# Substitutions in a nanobody against a molybdopterin synthase sulfur carrier subunit

The target was the molybdopterin synthase sulfur carrier subunit from unclassified Chloroflexota.

Target sequence: MWELEGVDVGYFSKLWVNQAMKKVISIEFFGMQRAVTKTDSIYMPIAENMRVNDALEYVKNQYPKLPLDKGMVLITVNQEMASLDTMLKANDSVLFLPFISGG

Starting nanobody, numbered sequentially along its chain: QVQLQESGGGLVQPGGSLRLSCAASGSIGVPDEMGWYRQDPGKGRELVALINFLGSTEYAGSVKGRFTISRDNAKNTVYLEMSSLKPEDTAVYYCNAEKLIEPDDVREFWGQGTQVTVSS

Computed backbone of the complex, before any changes:
């Protein structure tokens, strides 16, 4: 099958021809987020030069009702504090948590 | 159940324009990649244009500069603006969507196709 279809380098996003696993990051959900998403986590395909902000936009597009305001989230990558500008690599695990100021 | 519904095909004169639309419905969410393919009778499907969830695009050489792919993630819809149409563009145009479920589980969906005919 693969010889008959060939691989066109101009179609770089077609992974099923090569049967390779997609390079991904995971985005994890906790608490009330899971009620909105109905899952513990999702995967996002990763490309070069992607940052945490791209993952935030991905989640907001997938779940518009999830309350994730840029100025109001705690961000971790691989359980370490991060920012929207942090670069992502394959197999990174990203968490966005809204936080409330102490009262 | 995921469904892709194309619209906007038809008969147009050479040099004319058409806008194809494809809406994705069902439990797919926002597809990671959407695109357009076309097929003449008796031939395989050929790629026309792709667009990923970040808006990055790719085009077949034969349509570059004449066709524009875009998407509206809120409407889960992909568009193909076709201009300067030629008789060679006559084909059935198929919408394609791809969704990553797991690193080794990528789901692919196809529409039923819409006919574009470029003839005087």
């Amino acid at each position: 099958m693969w010889e008959l279809e060939g691989v066109d380098v101009g179609y770089f996003s077609k992974l099923w021809v090569n049967q390779a696993m997609k390079k991904v990051i995971s985005i994890e959900f906790f608490g009330m987020q899971r009620a909105v998403t109905k899952t513990d986590s999702i995967y996002m395909p990763i490309a070069e030069n992607m940052r945490v902000n791209d993952a935030l936009e991905y989640v907001k597009n997938q779940y518009p009702k999830l309350p994730l305001d840029k100025g109001m989230v705690l961000i971790t990558v691989n359980q370490e504090m991060a920012s929207l500008d942090t670069m992502l690599k394959a197999n990174d695990s990203v968490l966005f948590l809204p936080f409330i100021s102490g009262g | 159940q995921v469904q892709l519904q194309e619209s906007g095909g038809g008969l147009v004169q050479p040099g004319g324009s058409l806008r194809l639309s494809c809406a994705a419905s069902g439990s797919i969410g926002v597809p990671d990649e959407m695109g357009w393919y076309r097929q003449d009778p008796g031939k395989g499907r050929e790629l026309v244009a792709l667009i990923n969830f970040l808006g990055s695009t790719e085009y077949a050489g034969s349509v570059k500069g004449r066709f524009t792919i875009s998407r509206d993630n809120a409407k889960n819809t992909v568009y193909l603006e076709m201009s300067s149409l030629k008789p060679e563009d006559t084909a059935v145009y198929y919408c394609n969507a791809e969704k990553l479920i797991e690193p080794d589980d990528v789901r692919e969906f196809w529409g039923q196709g819409t006919q574009v005919t470029v003839s005087s």

All structures and effects on binding were computed rather than measured, and are best read as plausible estimates.

## Glu98 to Met and Glu108 to Trp

Substituting Glu98 to Met and Glu108 to Trp in the binder's CDR3 gave a poorer predicted binder, so the starting design remained the parent sequence. Both glutamates had only grazed the target, whereas Met98 lay against target Phe12 and Trp16, and Trp108 against target Ser13. However, the binder shifted and lost its packing and backbone hydrogen bond with target Lys22, which may have outweighed the gains.

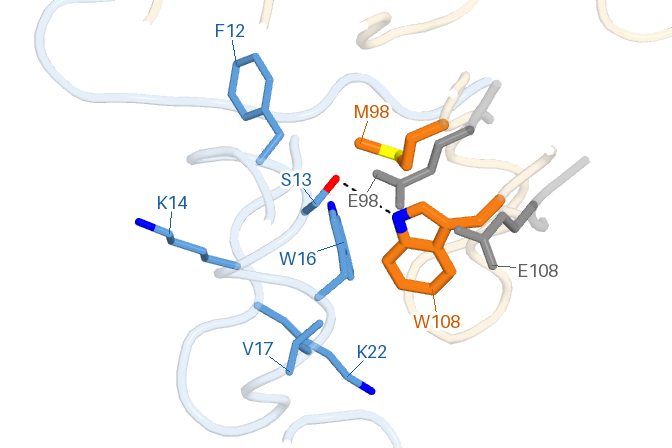
Glu98 to Met and Glu108 to Trp near target Phe12, Ser13 and Trp16, with old side chains gray, new ones orange and target residues blue. Throughout, dashed lines are the polar contacts of just the one model drawn; the text goes by what most predictions agree on, which may be fewer bonds.

## Leu100 to Phe and Asp104 to Thr

With Leu100 to Phe and Asp104 to Thr, predicted binding was far weaker. Leu100 had nestled among target Lys22, Val24, Tyr43, Met44 and Pro45, while Asp104 hardly reached target Met21. The variant could not be placed reliably, so crowding by the larger ring remained a conjecture.

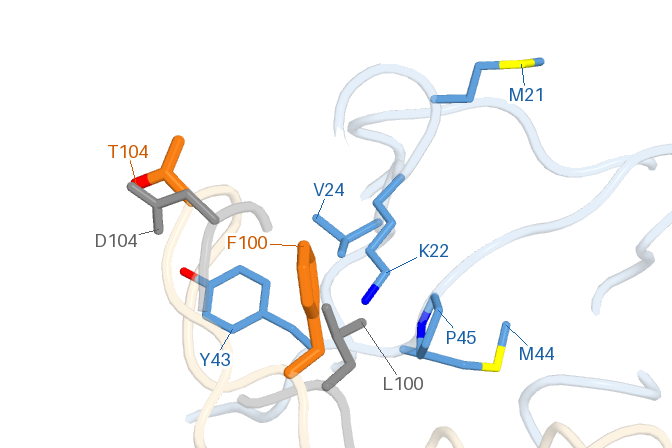
Leu100 to Phe and Asp104 to Thr near target Met21, Val24 and Tyr43.

## Gly29 to Thr and Asp32 to Asn

The CDR1 variant carrying Gly29 to Thr and Asp32 to Asn underperformed in silico. Position 29 only brushed target Gln62 in either form. Asn32 kept the hydrogen bond to target Tyr58 and the contact with target Pro45, but no longer packed against the tyrosine. That loss, or the missing negative charge, may have contributed.

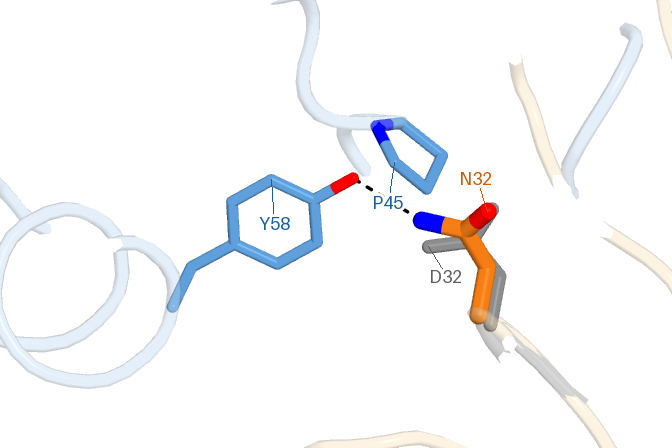
Asp32 to Asn beside target Pro45 and Tyr58.

## Glu58 to Gly and Pro103 to Gly

Together, Glu58 to Gly and Pro103 to Gly were computed to be highly unfavorable. Binder Glu58 had rested on target Phe12, and Pro103 on target Val24 and Tyr43 while its backbone bonded to target Lys22. No dependable complex emerged, perhaps because the glycines removed packing surface and loosened CDR3.

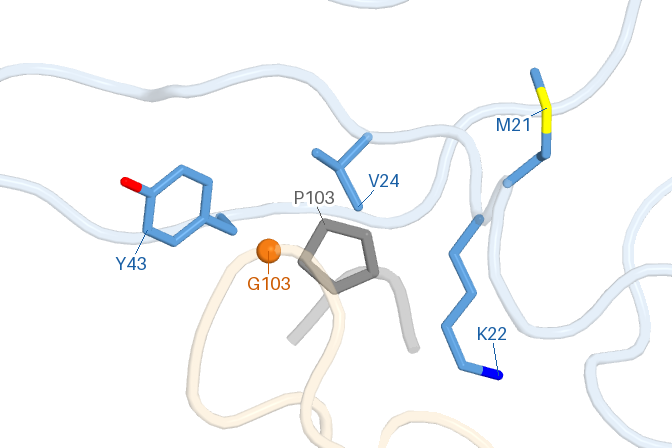
Pro103 to Gly near target Lys22, Val24 and Tyr43.

## Phe53 to Met and Pro103 to Glu

Combining Phe53 to Met with Pro103 to Glu was inferior by the score. In CDR2, Phe53 had covered a hydrophobic patch formed by target Met44, Pro45, Met50 and Tyr58. The binder shifted, and Met53 lay instead by target Tyr58, Asn61 and Gln62. Glu103 still touched target Tyr43 but lacked the backbone bond to target Lys22.

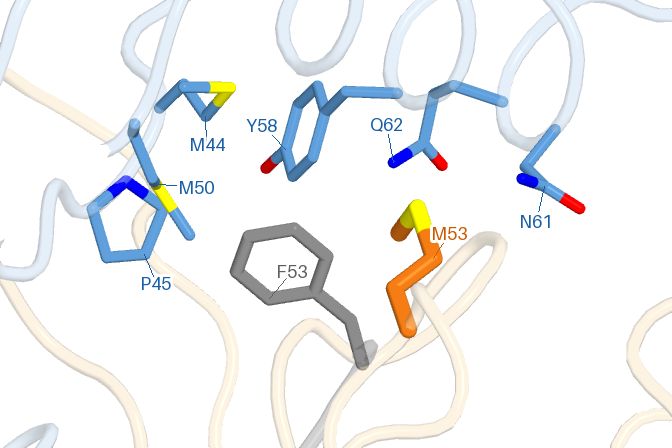
Phe53 to Met among target Met44, Met50, Tyr58 and Gln62.

## Asp32 to Arg and Glu98 to Asn

A much poorer predicted binder resulted from Asp32 to Arg and Glu98 to Asn. Asp32 had hydrogen-bonded to target Tyr58, whereas Glu98 made only marginal contacts. A long cation may not suit the site of a short acid, but there was no trustworthy structure in which to check this.

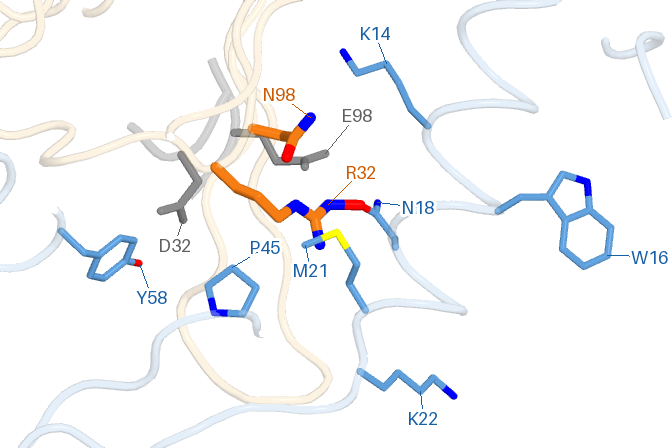
Asp32 to Arg and Glu98 to Asn near target Lys14, Pro45 and Tyr58.

## Glu33 to Leu and Glu102 to Gly

The variant carrying Glu33 to Leu and Glu102 to Gly outperformed the start in silico and became the parent sequence. Position 33 exchanged a hydrogen bond to target Ser13 for packing against target Lys14, whose aliphatic stem can suit leucine. Gly102 largely released target Tyr43. The binder shifted, losing its backbone bond to target Lys22 and bringing Val106 onto target Trp16. Neither substitution could be credited alone.

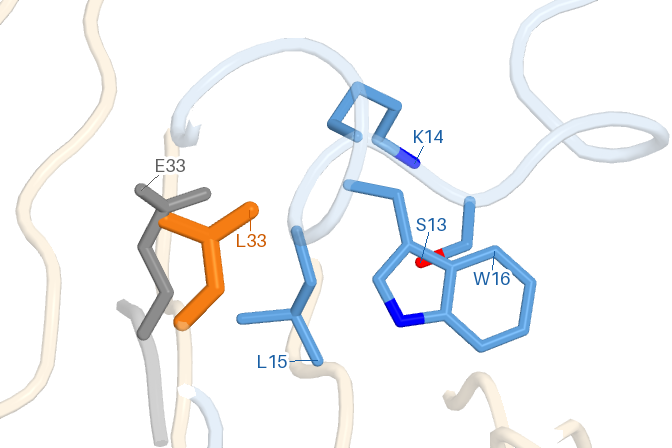
Glu33 to Leu beside target Ser13, Lys14 and Leu15.

## Asn52 to Ser and Glu98 to Gly

Predicted binding was much weaker after Asn52 to Ser and Glu98 to Gly. In the new parent sequence, Glu98 hydrogen-bonded to target Ser13, an interaction that glycine did not replace. Ser52 reached target Met21, but the accompanying movement separated binder Phe53 from target Met50.

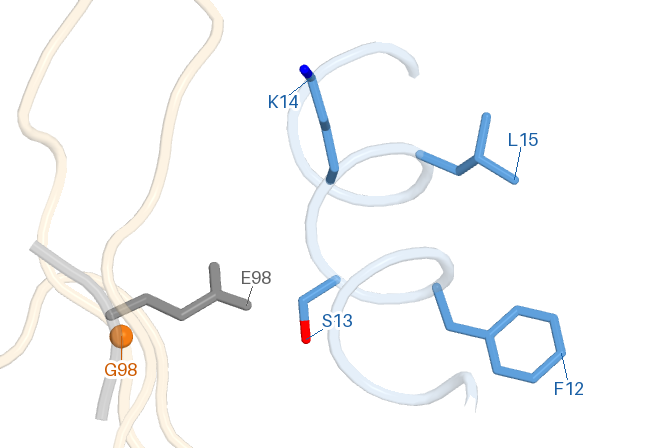
Glu98 to Gly near target Ser13 and Lys14.

## Asp32 to Thr and Asp105 to Tyr

Pairing Asp32 to Thr with Asp105 to Tyr was far inferior by the score and yielded no reliable placement. Asp32 had touched target Leu15 and Pro45 and bonded to target Tyr58, while Asp105 had no consistent partner. Position 32 was thus the likelier cause, although a bulky tyrosine could also have disturbed CDR3.

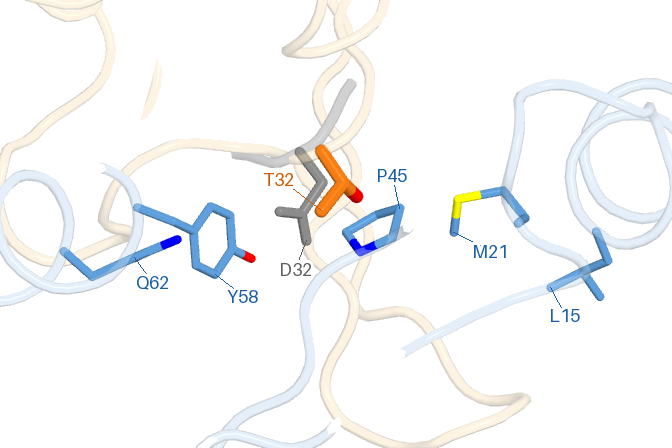
Asp32 to Thr near target Leu15, Pro45 and Tyr58.

## Asp105 to Leu and Arg107 to Lys

Together, Asp105 to Leu and Arg107 to Lys were computed to be favorable, and both were carried forward. Neither position had engaged the target consistently, but Leu105 now met target Asp8 and Lys107 met target Gly6. A shift also brought binder Leu33 to target Gln19 and binder Leu50 to target Asn18, so the benefit may have reflected a broader interface.

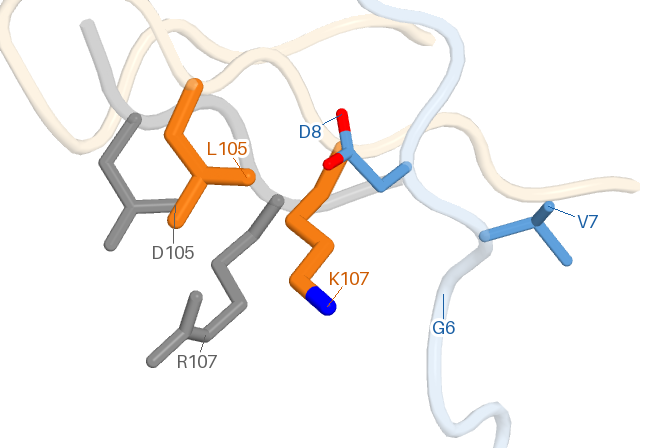
Asp105 to Leu and Arg107 to Lys along target Gly6, Val7 and Asp8.

## Phe53 to Trp and Glu98 to Thr

Introducing Phe53 to Trp and Glu98 to Thr produced a poorer predicted binder, which docked differently. Trp53 lay against target Glu57 and Tyr58, away from the methionines that had surrounded phenylalanine. Thr98 touched target Met21 and lacked glutamate's hydrogen bonds to target Ser13 and the Lys14 backbone. Either loss could have mattered.

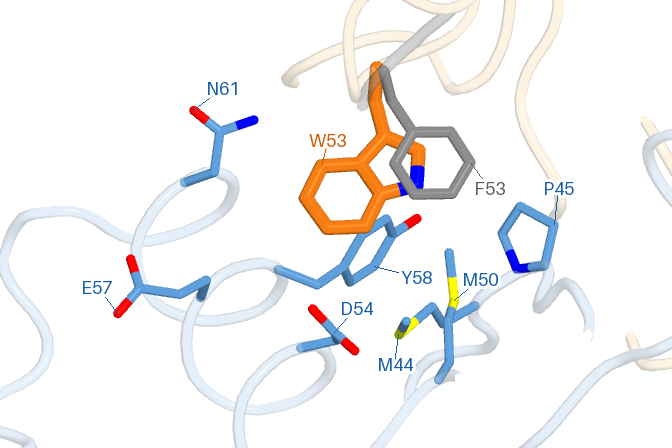
Phe53 to Trp near target Met50, Glu57 and Tyr58.

## Glu98 to Arg and Pro103 to Leu

The variant with Glu98 to Arg and Pro103 to Leu greatly underperformed in silico. Leu103 preserved contact with target Tyr43, but the binder adopted another orientation in which Arg98 had no stable partner. A positive charge was plausibly unwelcome beside target Lys14.

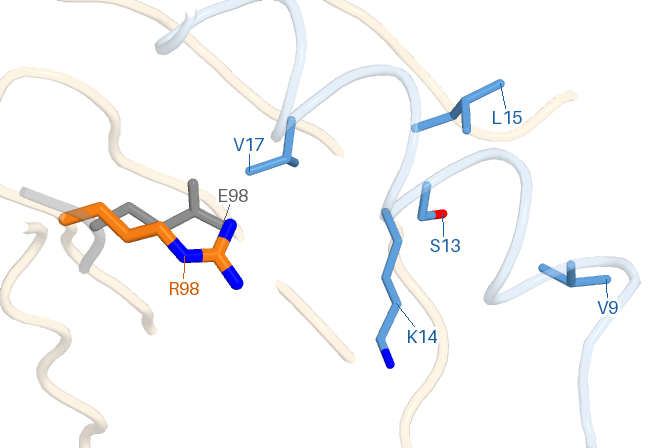
Glu98 to Arg near target Ser13, Lys14 and Leu15.

## Glu98 to Tyr and Lys107 to Phe

With Glu98 to Tyr and Lys107 to Phe, predicted binding was weaker. In a rearranged complex, Tyr98 lay against target Val17 instead of bonding to target Ser13 and Lys14, and position 107 lost target Gly6. Aromatic bulk appeared not to compensate for the polar interactions.

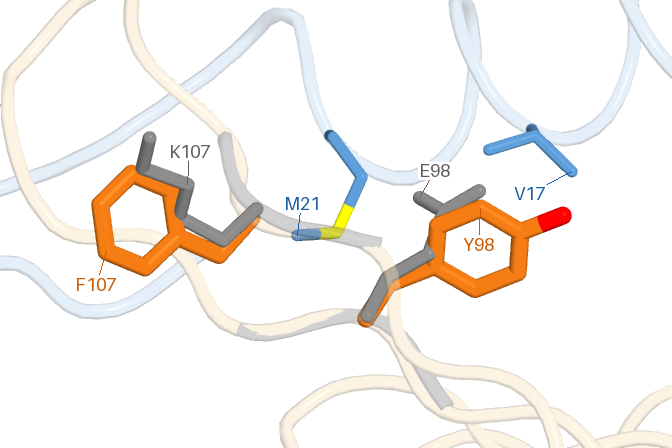
Glu98 to Tyr and Lys107 to Phe with target Val17 and Met21, the old binder superposed on the new pose.

## Leu100 to Val and Leu105 to Asp

A better predicted binder resulted from Leu100 to Val and Leu105 to Asp, and it became the parent sequence. Leu100 had touched target Trp16, Val24, Tyr43, Met44 and Pro45, of which valine retained only Pro45. The restored Asp105 sat near the similarly charged target Asp8. Reduced packing and possible repulsion offered no explanation for the gain.

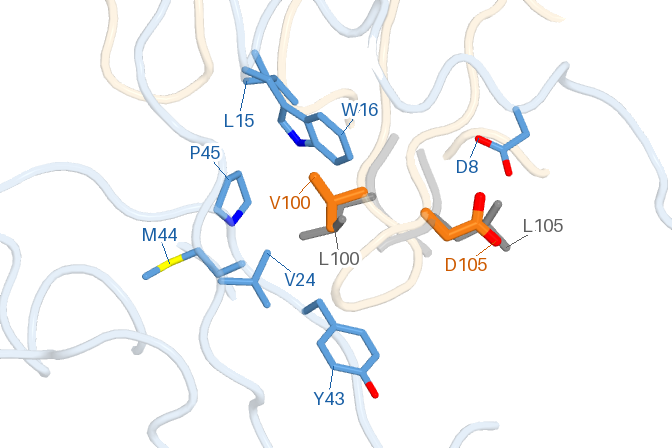
Leu100 to Val and Leu105 to Asp near target Asp8, Tyr43 and Pro45.

## Asn52 to Asp and Val100 to Leu

The combination of Asn52 to Asp and Val100 to Leu was computed to be strongly unfavorable. Leucine regained target Val24, Tyr43 and Met44, but the binder sat differently and position 52 lost its hydrogen bond to target Gln19. Unlike an amide, a carboxylate cannot donate a hydrogen bond, which may have contributed.

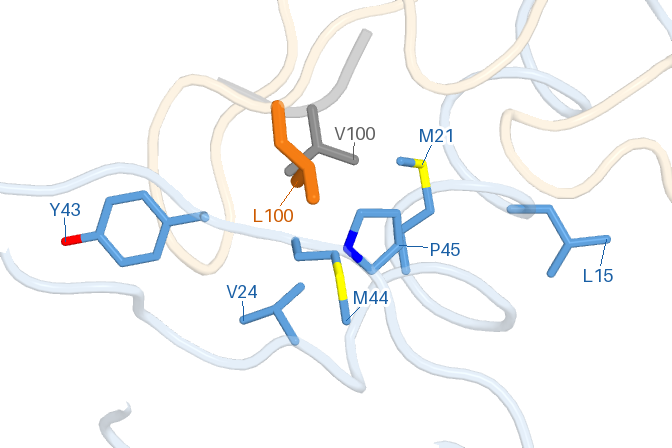
Val100 to Leu among target Val24, Tyr43, Met44 and Pro45.

## Ser27 to Thr and Phe53 to Leu

Substituting Ser27 to Thr and Phe53 to Leu proved inferior by the score. Position 27 had no lasting contact in either form. In an altered binding mode, Leu53 left target Met21, Met44, Pro45 and Met50 for Asn61 and Gln62, keeping only Tyr58. The methionine-rich patch seemed to prefer a phenyl ring.

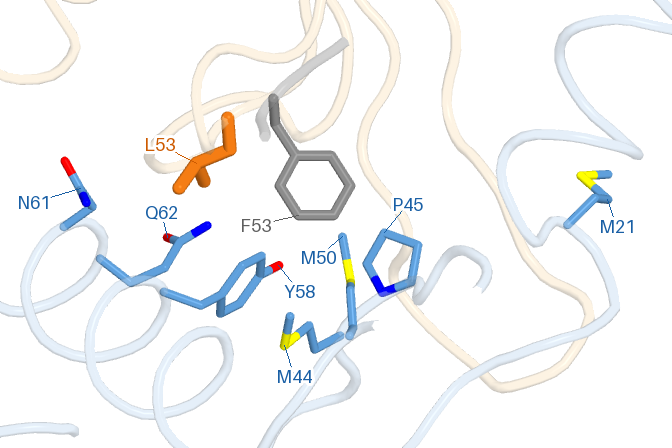
Phe53 to Leu near target Met21, Met44, Met50 and Tyr58.

## Phe53 to Ile and Lys99 to Gln

Predicted binding was far weaker with Phe53 to Ile and Lys99 to Gln. The complex rearranged, and Ile53 found the same neighbors as Leu53 had. Gln99 also lacked lysine's hydrogen bonds to target Tyr58 and Gln62, possibly accounting for the larger penalty.

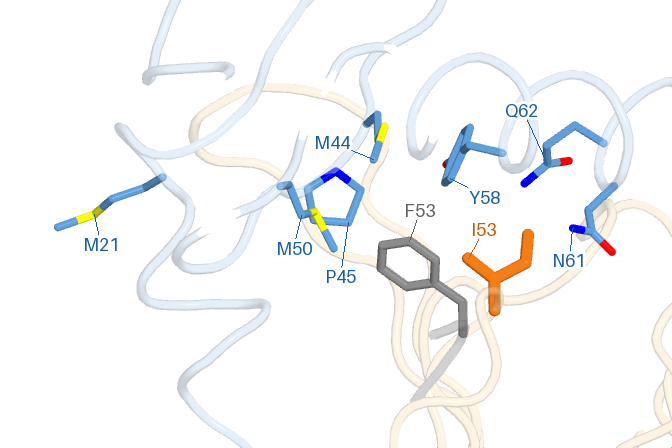
Phe53 to Ile near target Met44, Tyr58, Asn61 and Gln62.

## Asn96 to Tyr and Glu108 to Lys

Introducing Asn96 to Tyr and Glu108 to Lys gave a much poorer predicted binder. Both original residues had held target Lys14, Asn96 by a hydrogen bond and Glu108 by a salt bridge, and Glu108 had also paired its backbone with target Val7. Neither replacement engaged the target steadily in the reoriented complex, consistent with disruption of a polar site around that lysine.

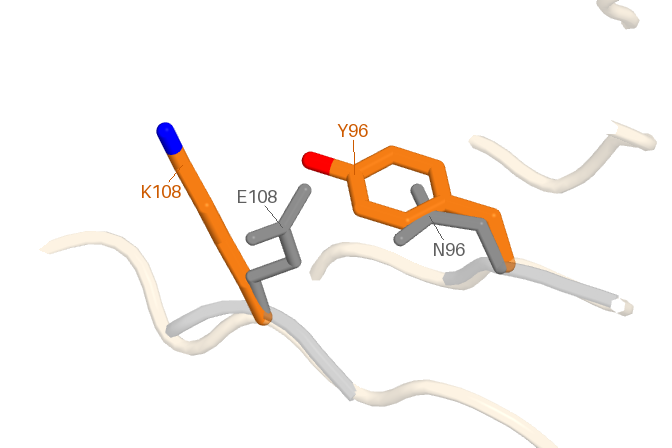
Asn96 to Tyr and Glu108 to Lys, with the old binder superposed on the new pose and no target residue near enough to draw.

## Val100 to Leu and Gly102 to Ser

The variant bearing Val100 to Leu and Gly102 to Ser underperformed markedly in silico. Both new residues pressed against target Tyr43, but the binder shifted, detaching its Leu33 and Asn52 from target Gln19 and its Leu50 from target Asn18. Extra packing on one side may have drawn it away from the target helix.

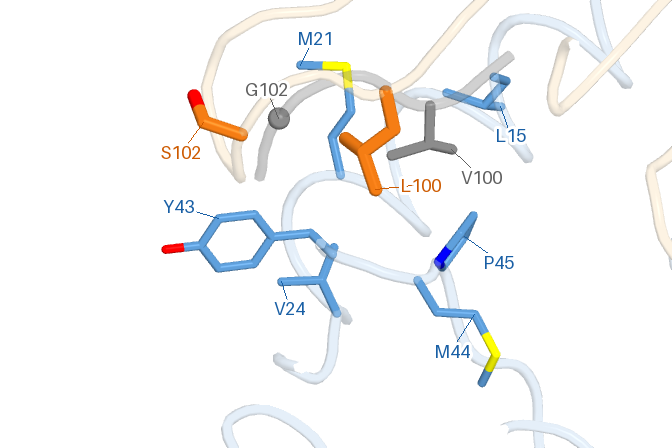
Val100 to Leu and Gly102 to Ser near target Val24, Tyr43 and Pro45.

## The final design and the target's preferences

The best design was the variant obtained with Leu100 to Val and Leu105 to Asp. It differed from the start by Glu33 to Leu, Leu100 to Val, Glu102 to Gly and Arg107 to Lys, and was a far better predicted binder with a confidently modelled interface.

Final sequence: QVQLQESGGGLVQPGGSLRLSCAASGSIGVPDLMGWYRQDPGKGRELVALINFLGSTEYAGSVKGRFTISRDNAKNTVYLEMSSLKPEDTAVYYCNAEKVIGPDDVKEFWGQGTQVTVSS

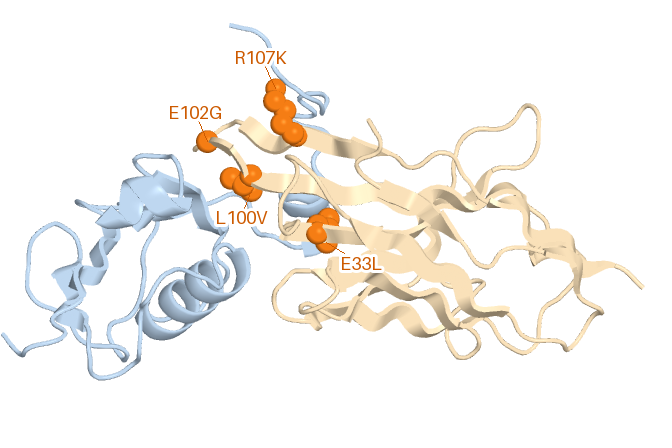
The final complex, with the target pale blue, the binder pale orange and side chains differing from the start as orange spheres.

Because substitutions came in pairs, preferences at single positions remained inferences. On the hydrophobic patch of target Met21, Met44, Pro45, Met50 and Tyr58, the predictions favored phenylalanine at binder position 53, with Asp32 and Lys99 hydrogen-bonding to target Tyr58. Around target Lys14 they favored acids at binder positions 98 and 108, an amide at 96 and leucine at 33. Binder Asn52 supplied an amide for target Gln19, and the backbones of binder Val106 and Glu108 paired with target Val9 and Val7.

The predictions also favored keeping binder positions 100 and 102 small and retaining Pro103. They disfavored every variant that replaced binder Asp32, Phe53 or Glu98, as well as those that put positive charge at 98 or 108 or added local packing at the expense of the target helix.